# Fitting a minibinder to a virion structural protein

The target is a virion structural protein from a bacterial source. The site is made of strands and loops that mix small and greasy side chains with polar and charged ones. How can a helical minibinder cover the nonpolar patches without stranding the polar groups beside them?

Target sequence: MAKRYWRNRAILVKSETIYGEDSIPTGAANAMVMTDVDFDPSAGQEVSRDLVLPYMGHQGVTLVGTYGTLSGEVEVAGSGTPGTPPPWGVLMRACAMREVITATTDVQYNPISKAQESVSVRWNGDGVQHILLGARGTWTLNMAPLAIPRFRFVLTGLLGVVSDAALPTLTTTAFKKAVPVNKANTTFSLHGYAGGTEGITFDIGNQIEPDFLINEEAIEHVDRMMTGSAIMRADALSAVNWFAKSEAGDLGILAAQHGKQGGNIVKFGMQAVQIGRPKYGETRKRINNTLPLMATPVAGNDEFLLTVM

Starting binder: MEELSEERYEEFREFMRFQLPSPEYADNYNDFWQKNKKRLIGMSLVEALQEFRESEEFKKKLEELEKQ

All structures and binding effects here come from prediction, not from laboratory tests. Binder positions run from 1 to 68, and every higher number belongs to the target. Each mutant is made from the current lead, initially the starting binder, and compared with it.

## E11Q and E66L

Binder E11, in helix 1, grazes target I253. E66, in helix 4, hydrogen-bonds to T104. Is this mutant predicted to be a stronger binder or a weaker one?

Result: A weaker one, so the lead stays. Q11 brushes L251, G252 and I253, while L66 cannot hydrogen-bond through its side chain. Binder S44 also loses its bond to D302. These polar losses may outweigh some new packing elsewhere.

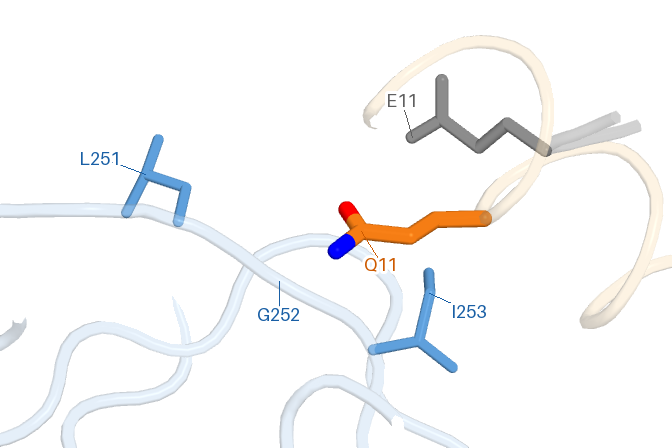
E11Q beside target L251, G252 and I253, with the old side chain gray, the new one orange and target residues blue. Only one of the repeated predictions is pictured each time, with dashes for its possible hydrogen bonds; the text goes by what most predictions agree on, which may be fewer bonds.

## F18T and L20M

F18, in helix 1, rests against target A255, A256, K267 and F268. Both it and loop residue L20 make backbone hydrogen bonds to K267. Would these changes likely compromise the binder's hold?

Result: Yes, severely, by prediction. The model finds no reliable placement for the mutant. Threonine probably covers too little of this patch, though L20M may share the blame.

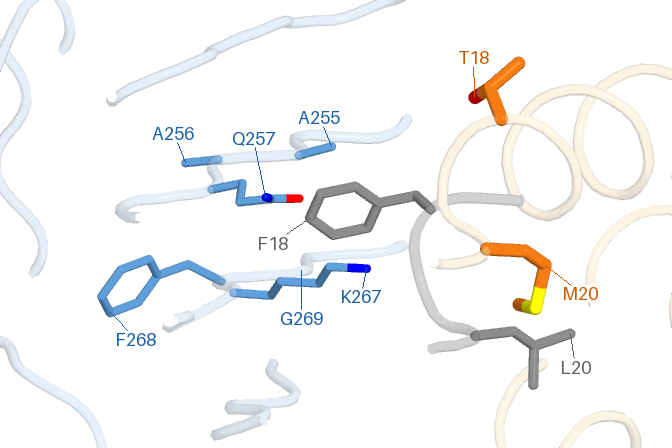
F18T and L20M overlaid on the lead's pose, near target A255, K267 and F268.

## E47R and E66L

E47, in helix 3, lies against target A299, and E66 bonds to T104. What does this pair do to predicted binding?

Result: It greatly impairs it, leaving no dependable pose. The first mutant still docked with L66, so suspicion falls on the charge reversal at 47.

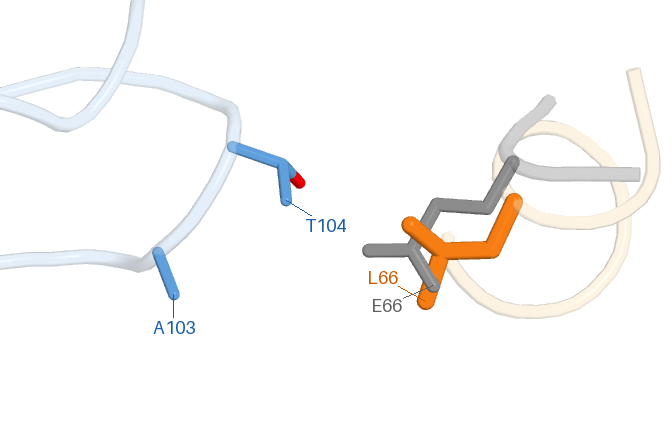
E66L overlaid on the lead's pose, near target A103 and T104.

## E11D, R53Q and E66L

R53, in helix 3, forms a salt bridge with target D106 and a hydrogen bond with T102. E11 grazes I253, and E66 bonds to T104. What happens to computed affinity?

Result: It drops sharply, and the binding position becomes uncertain. Neutral glutamine cannot form the salt bridge, a plausible cause that this mutant does not isolate.

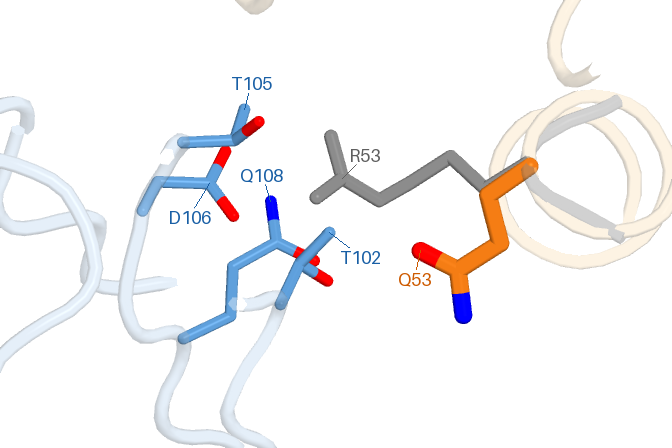
R53Q overlaid on the lead's pose, near target T102, D106 and Q108.

## P21L and L45Y

Loop residue P21 sits against target T105. L45, in helix 3, contacts I253 and Q271, bonding to the latter through its backbone. Is predicted binding better after these changes, or not?

Result: Not. It is far worse, with no convincing complex. Losing proline may loosen the loop, or tyrosine may crowd its neighbors.

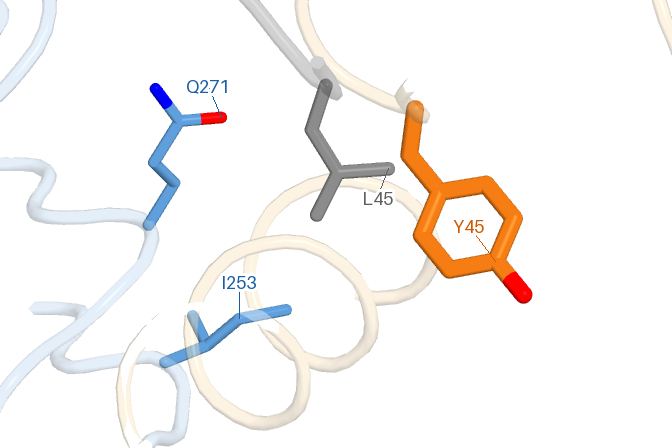
L45Y overlaid on the lead's pose, near target I253 and Q271.

## I41V and E66N

Loop residue I41 has no lasting target contact, while E66 bonds to T104. Does the model make this a stronger binder or a weaker one?

Result: A stronger one, and it becomes the current lead. V41 stays off the target, and N66 keeps the T104 bond with a shorter, neutral side chain. The contacts do not explain the gain.

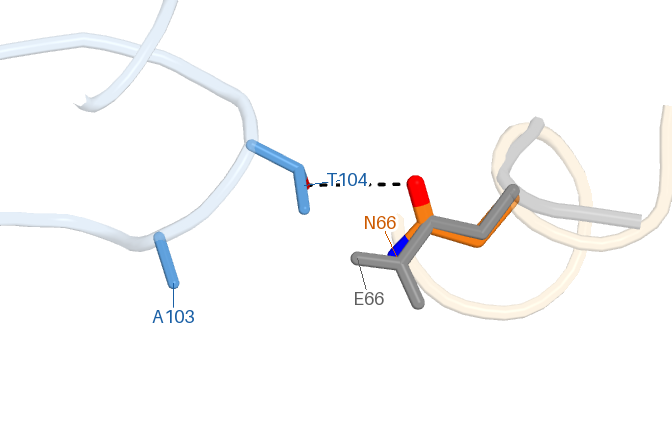
E66N beside target A103 and T104.

## F15E and F18V

In helix 1, F15 lies on target I253 and Q271, and F18 covers the patch around A255 and F268. Would these changes be expected to loosen the hold?

Result: Yes, drastically, by prediction, and no trustworthy pose emerges. Removing both rings and putting a charge beside I253 probably dismantles a hydrophobic anchor.

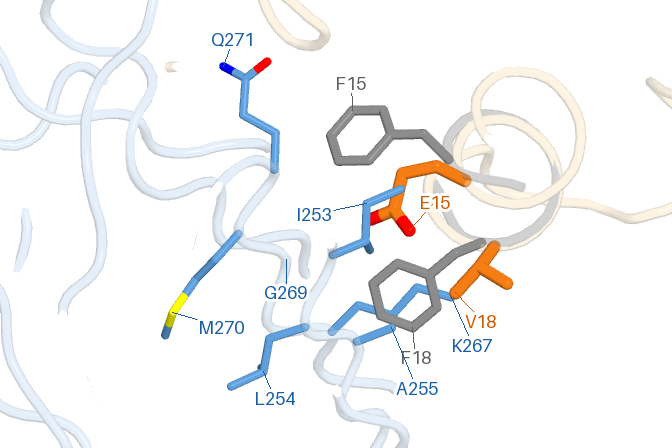
F15E and F18V overlaid on the lead's pose, near target I253, A255 and K267.

## Q19L and Q50F

Q19, in helix 1, contacts target L305 and hydrogen-bonds to T307. Q50, in helix 3, has no consistent target partner. How does modelled binding respond?

Result: It is enhanced, and both changes enter the lead. L19 only skims Q108 and L305, but F50 settles against N110 and L305, and binder F15 reaches A255 and G269. The added nonpolar cover may outweigh the lost bonds to T307 and from L20 to K267.

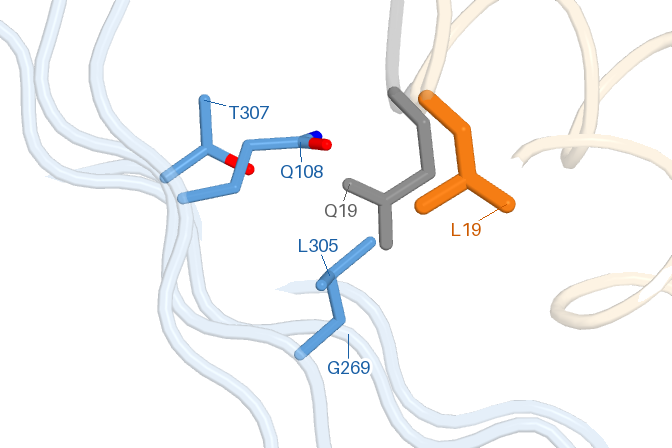
Q19L beside target Q108, L305 and T307.

## D27A, E47N and F50R

D27, in helix 2, makes no regular target contact. E47 meets A299, and F50 covers N110 and L305. What do these changes do to predicted affinity?

Result: They reduce it greatly, and the model cannot place the binder reliably. Arginine may be a poor partner for greasy L305, especially with target R98 nearby, but the other changes could contribute.

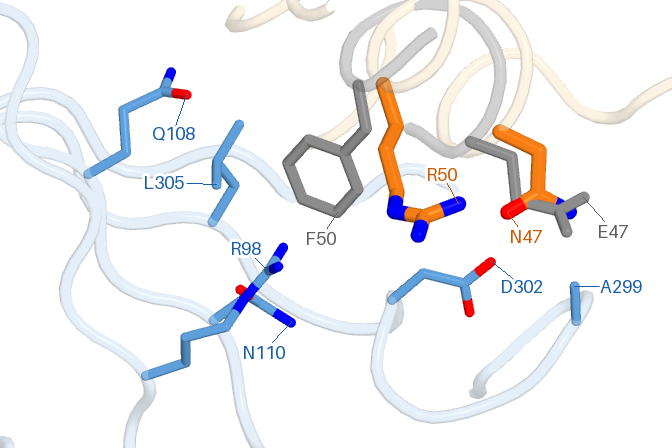
F50R and E47N overlaid on the lead's pose, near target R98, A299 and L305.

## S44F, E47D and L62M

Loop residue S44 hydrogen-bonds to target Q271 and D302 and touches V298. E47 meets A299, while L62, in helix 4, skims T102 through T105. Is computed binding better, or not?

Result: Not. It is much worse, with no settled pose. Phenylalanine puts bulk in place of serine's hydroxyl in a polar spot, a likely culprit, though shortening E47 may also matter.

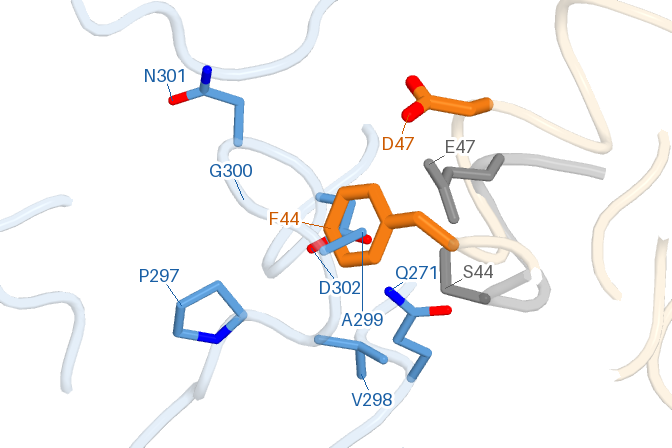
S44F and E47D overlaid on the lead's pose, near target Q271, A299 and D302.

## F12L, L19E and F50Y

In helix 1, F12 grazes target I253, and L19 grazes Q108 and L305. F50 covers N110 and L305. Is the prediction stronger binding or weaker?

Result: Far weaker, despite new hydrogen bonds from E19 to T307 and Y50 to N110. Y50 no longer covers L305, L12 loses touch with the target, and binder S44 and V46 lose their bonds to Q271. Placing charge against L305 may add to the cost.

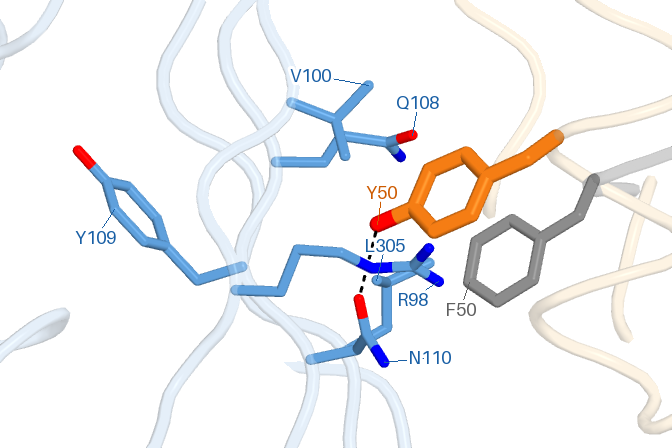
F50Y beside target Q108, N110 and L305.

## E11Q, V46I and L62R

E11 has no stable target contact in this lead, and L62 skims T102 through T105. V46, in helix 3, nestles against Q271 and D302, with a backbone bond to Q271. Would these changes likely compromise the hold?

Result: Unlikely; the predicted hold tightens, and all three carry forward. Q11 brushes H191 and I253, I46 keeps valine's contacts, and R62 lies along T102 and bonds to the A103 backbone. Binder R8 gains a bond to the L251 backbone, and L20 regains K267. Arginine's reach plausibly helps, but no change earns sole credit.

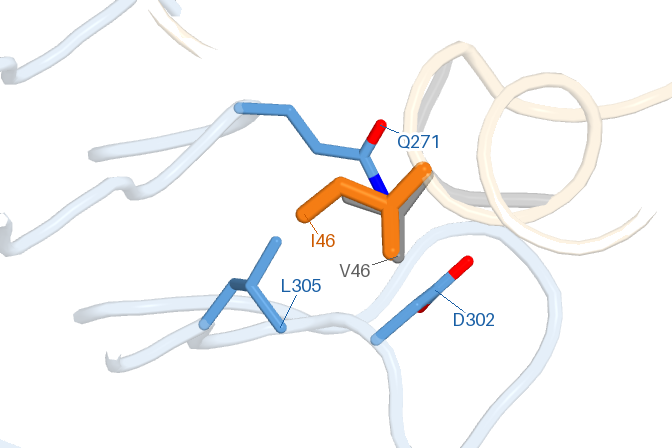
V46I beside target Q271, D302 and L305.

## S5L and P21G

Loop residue S5 has no steady partner on the target, and P21 rests on T105. What do these changes do to expected binding?

Result: They impair it badly. L5 stays clear, and G21 leaves T105, just grazing K267 and M309. The bonds from binder L20 to K267 and R8 to L251 vanish. Glycine probably lets a useful loop shape relax.

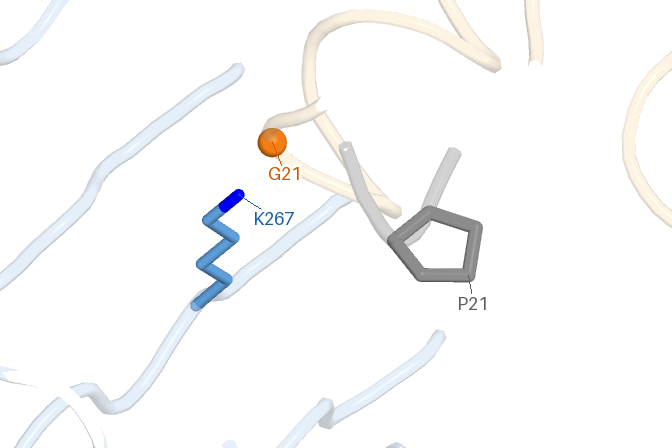
P21G near target K267, with the old binder overlaid on the new pose.

## F18Y, L45F and L49H

F18 covers the patch around target A255. In helix 3, L45 makes a backbone bond to Q271, and L49 skims Q108 and L305. Where does predicted affinity go?

Result: Down, so the lead stands. Y18 adds bonds to the A256 and F268 backbones, H49 bonds to Q108, and F45 keeps its backbone link. However, binder R8, F12 and F15 lose contact with L251, I253 and A255, respectively, suggesting that helix 1 sits less snugly.

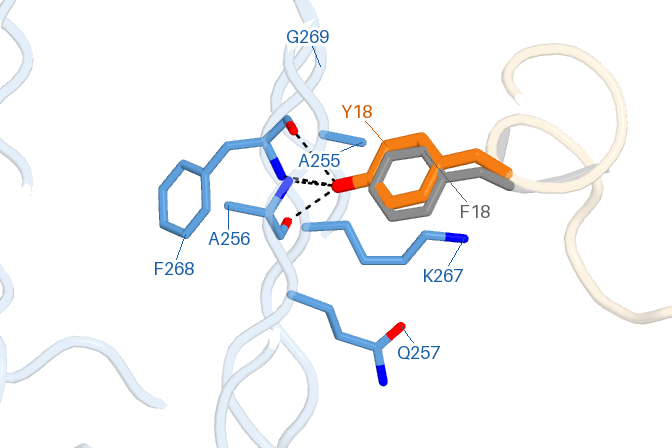
F18Y beside target A256, K267 and F268.

## Y9F and L49Y

Y9, in helix 1, has no lasting target contact, and L49 skims Q108 and L305. Is modelled binding better, or not?

Result: Not better; it is about the same, and the lead is kept. F9 stays off the target. Y49 presses on L305, perhaps offsetting the packing lost by binder F15 on A255 and M270 and by R53 on Q108.

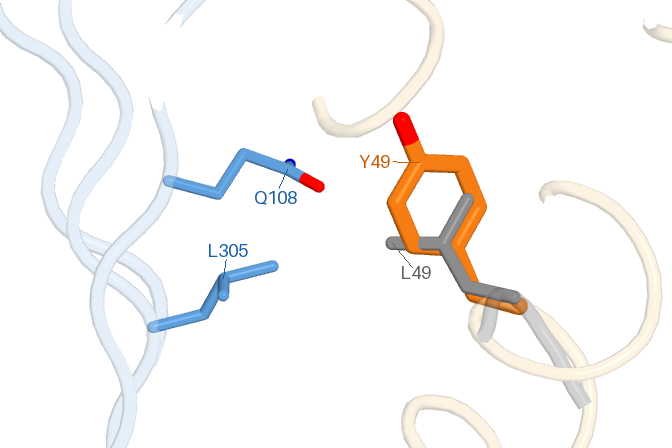
L49Y beside target Q108 and L305.

## The best design

The best design carries E11Q, Q19L, I41V, V46I, Q50F, L62R and E66N. It is predicted to bind far better than the start, with a confidently modelled interface.

Final binder: MEELSEERYEQFREFMRFLLPSPEYADNYNDFWQKNKKRLVGMSLIEALFEFRESEEFKKKREELNKQ

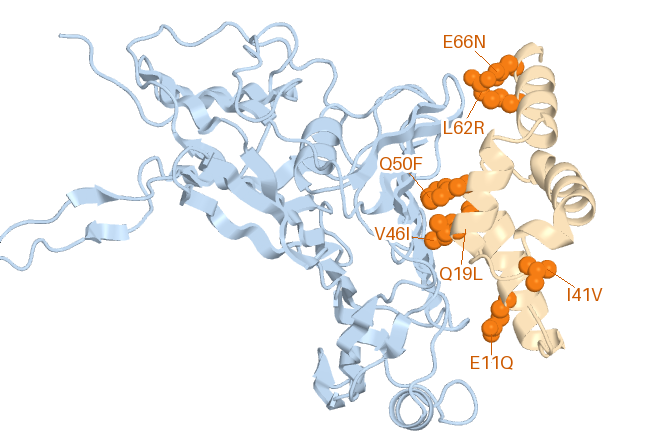
The final complex, with the target pale blue, the binder pale orange and side chains that differ from the start as orange spheres.

## What this target wants

Because changes came in groups, these preferences are inferences. The predictions favor phenylalanines at binder positions 15 and 18 over the target strands around I253, A255 and F268, and another at 50 against N110 and L305. They favor proline at 21, beside the backbone bonds to K267.

Around that core, they favor a small hydrogen-bonding serine at 44 for Q271 and D302, aliphatic residues at 45 and 46, and glutamate at 47 beside A299. Near target T102 through D106, they favor arginines at 53 and 62 and a hydrogen-bonding side chain such as asparagine at 66.

The predictions argue against shrinking the aromatic anchors, putting charge at 15, 19 or 50, adding bulk at 44 or 45, and trading existing packing for extra hydrogen bonds.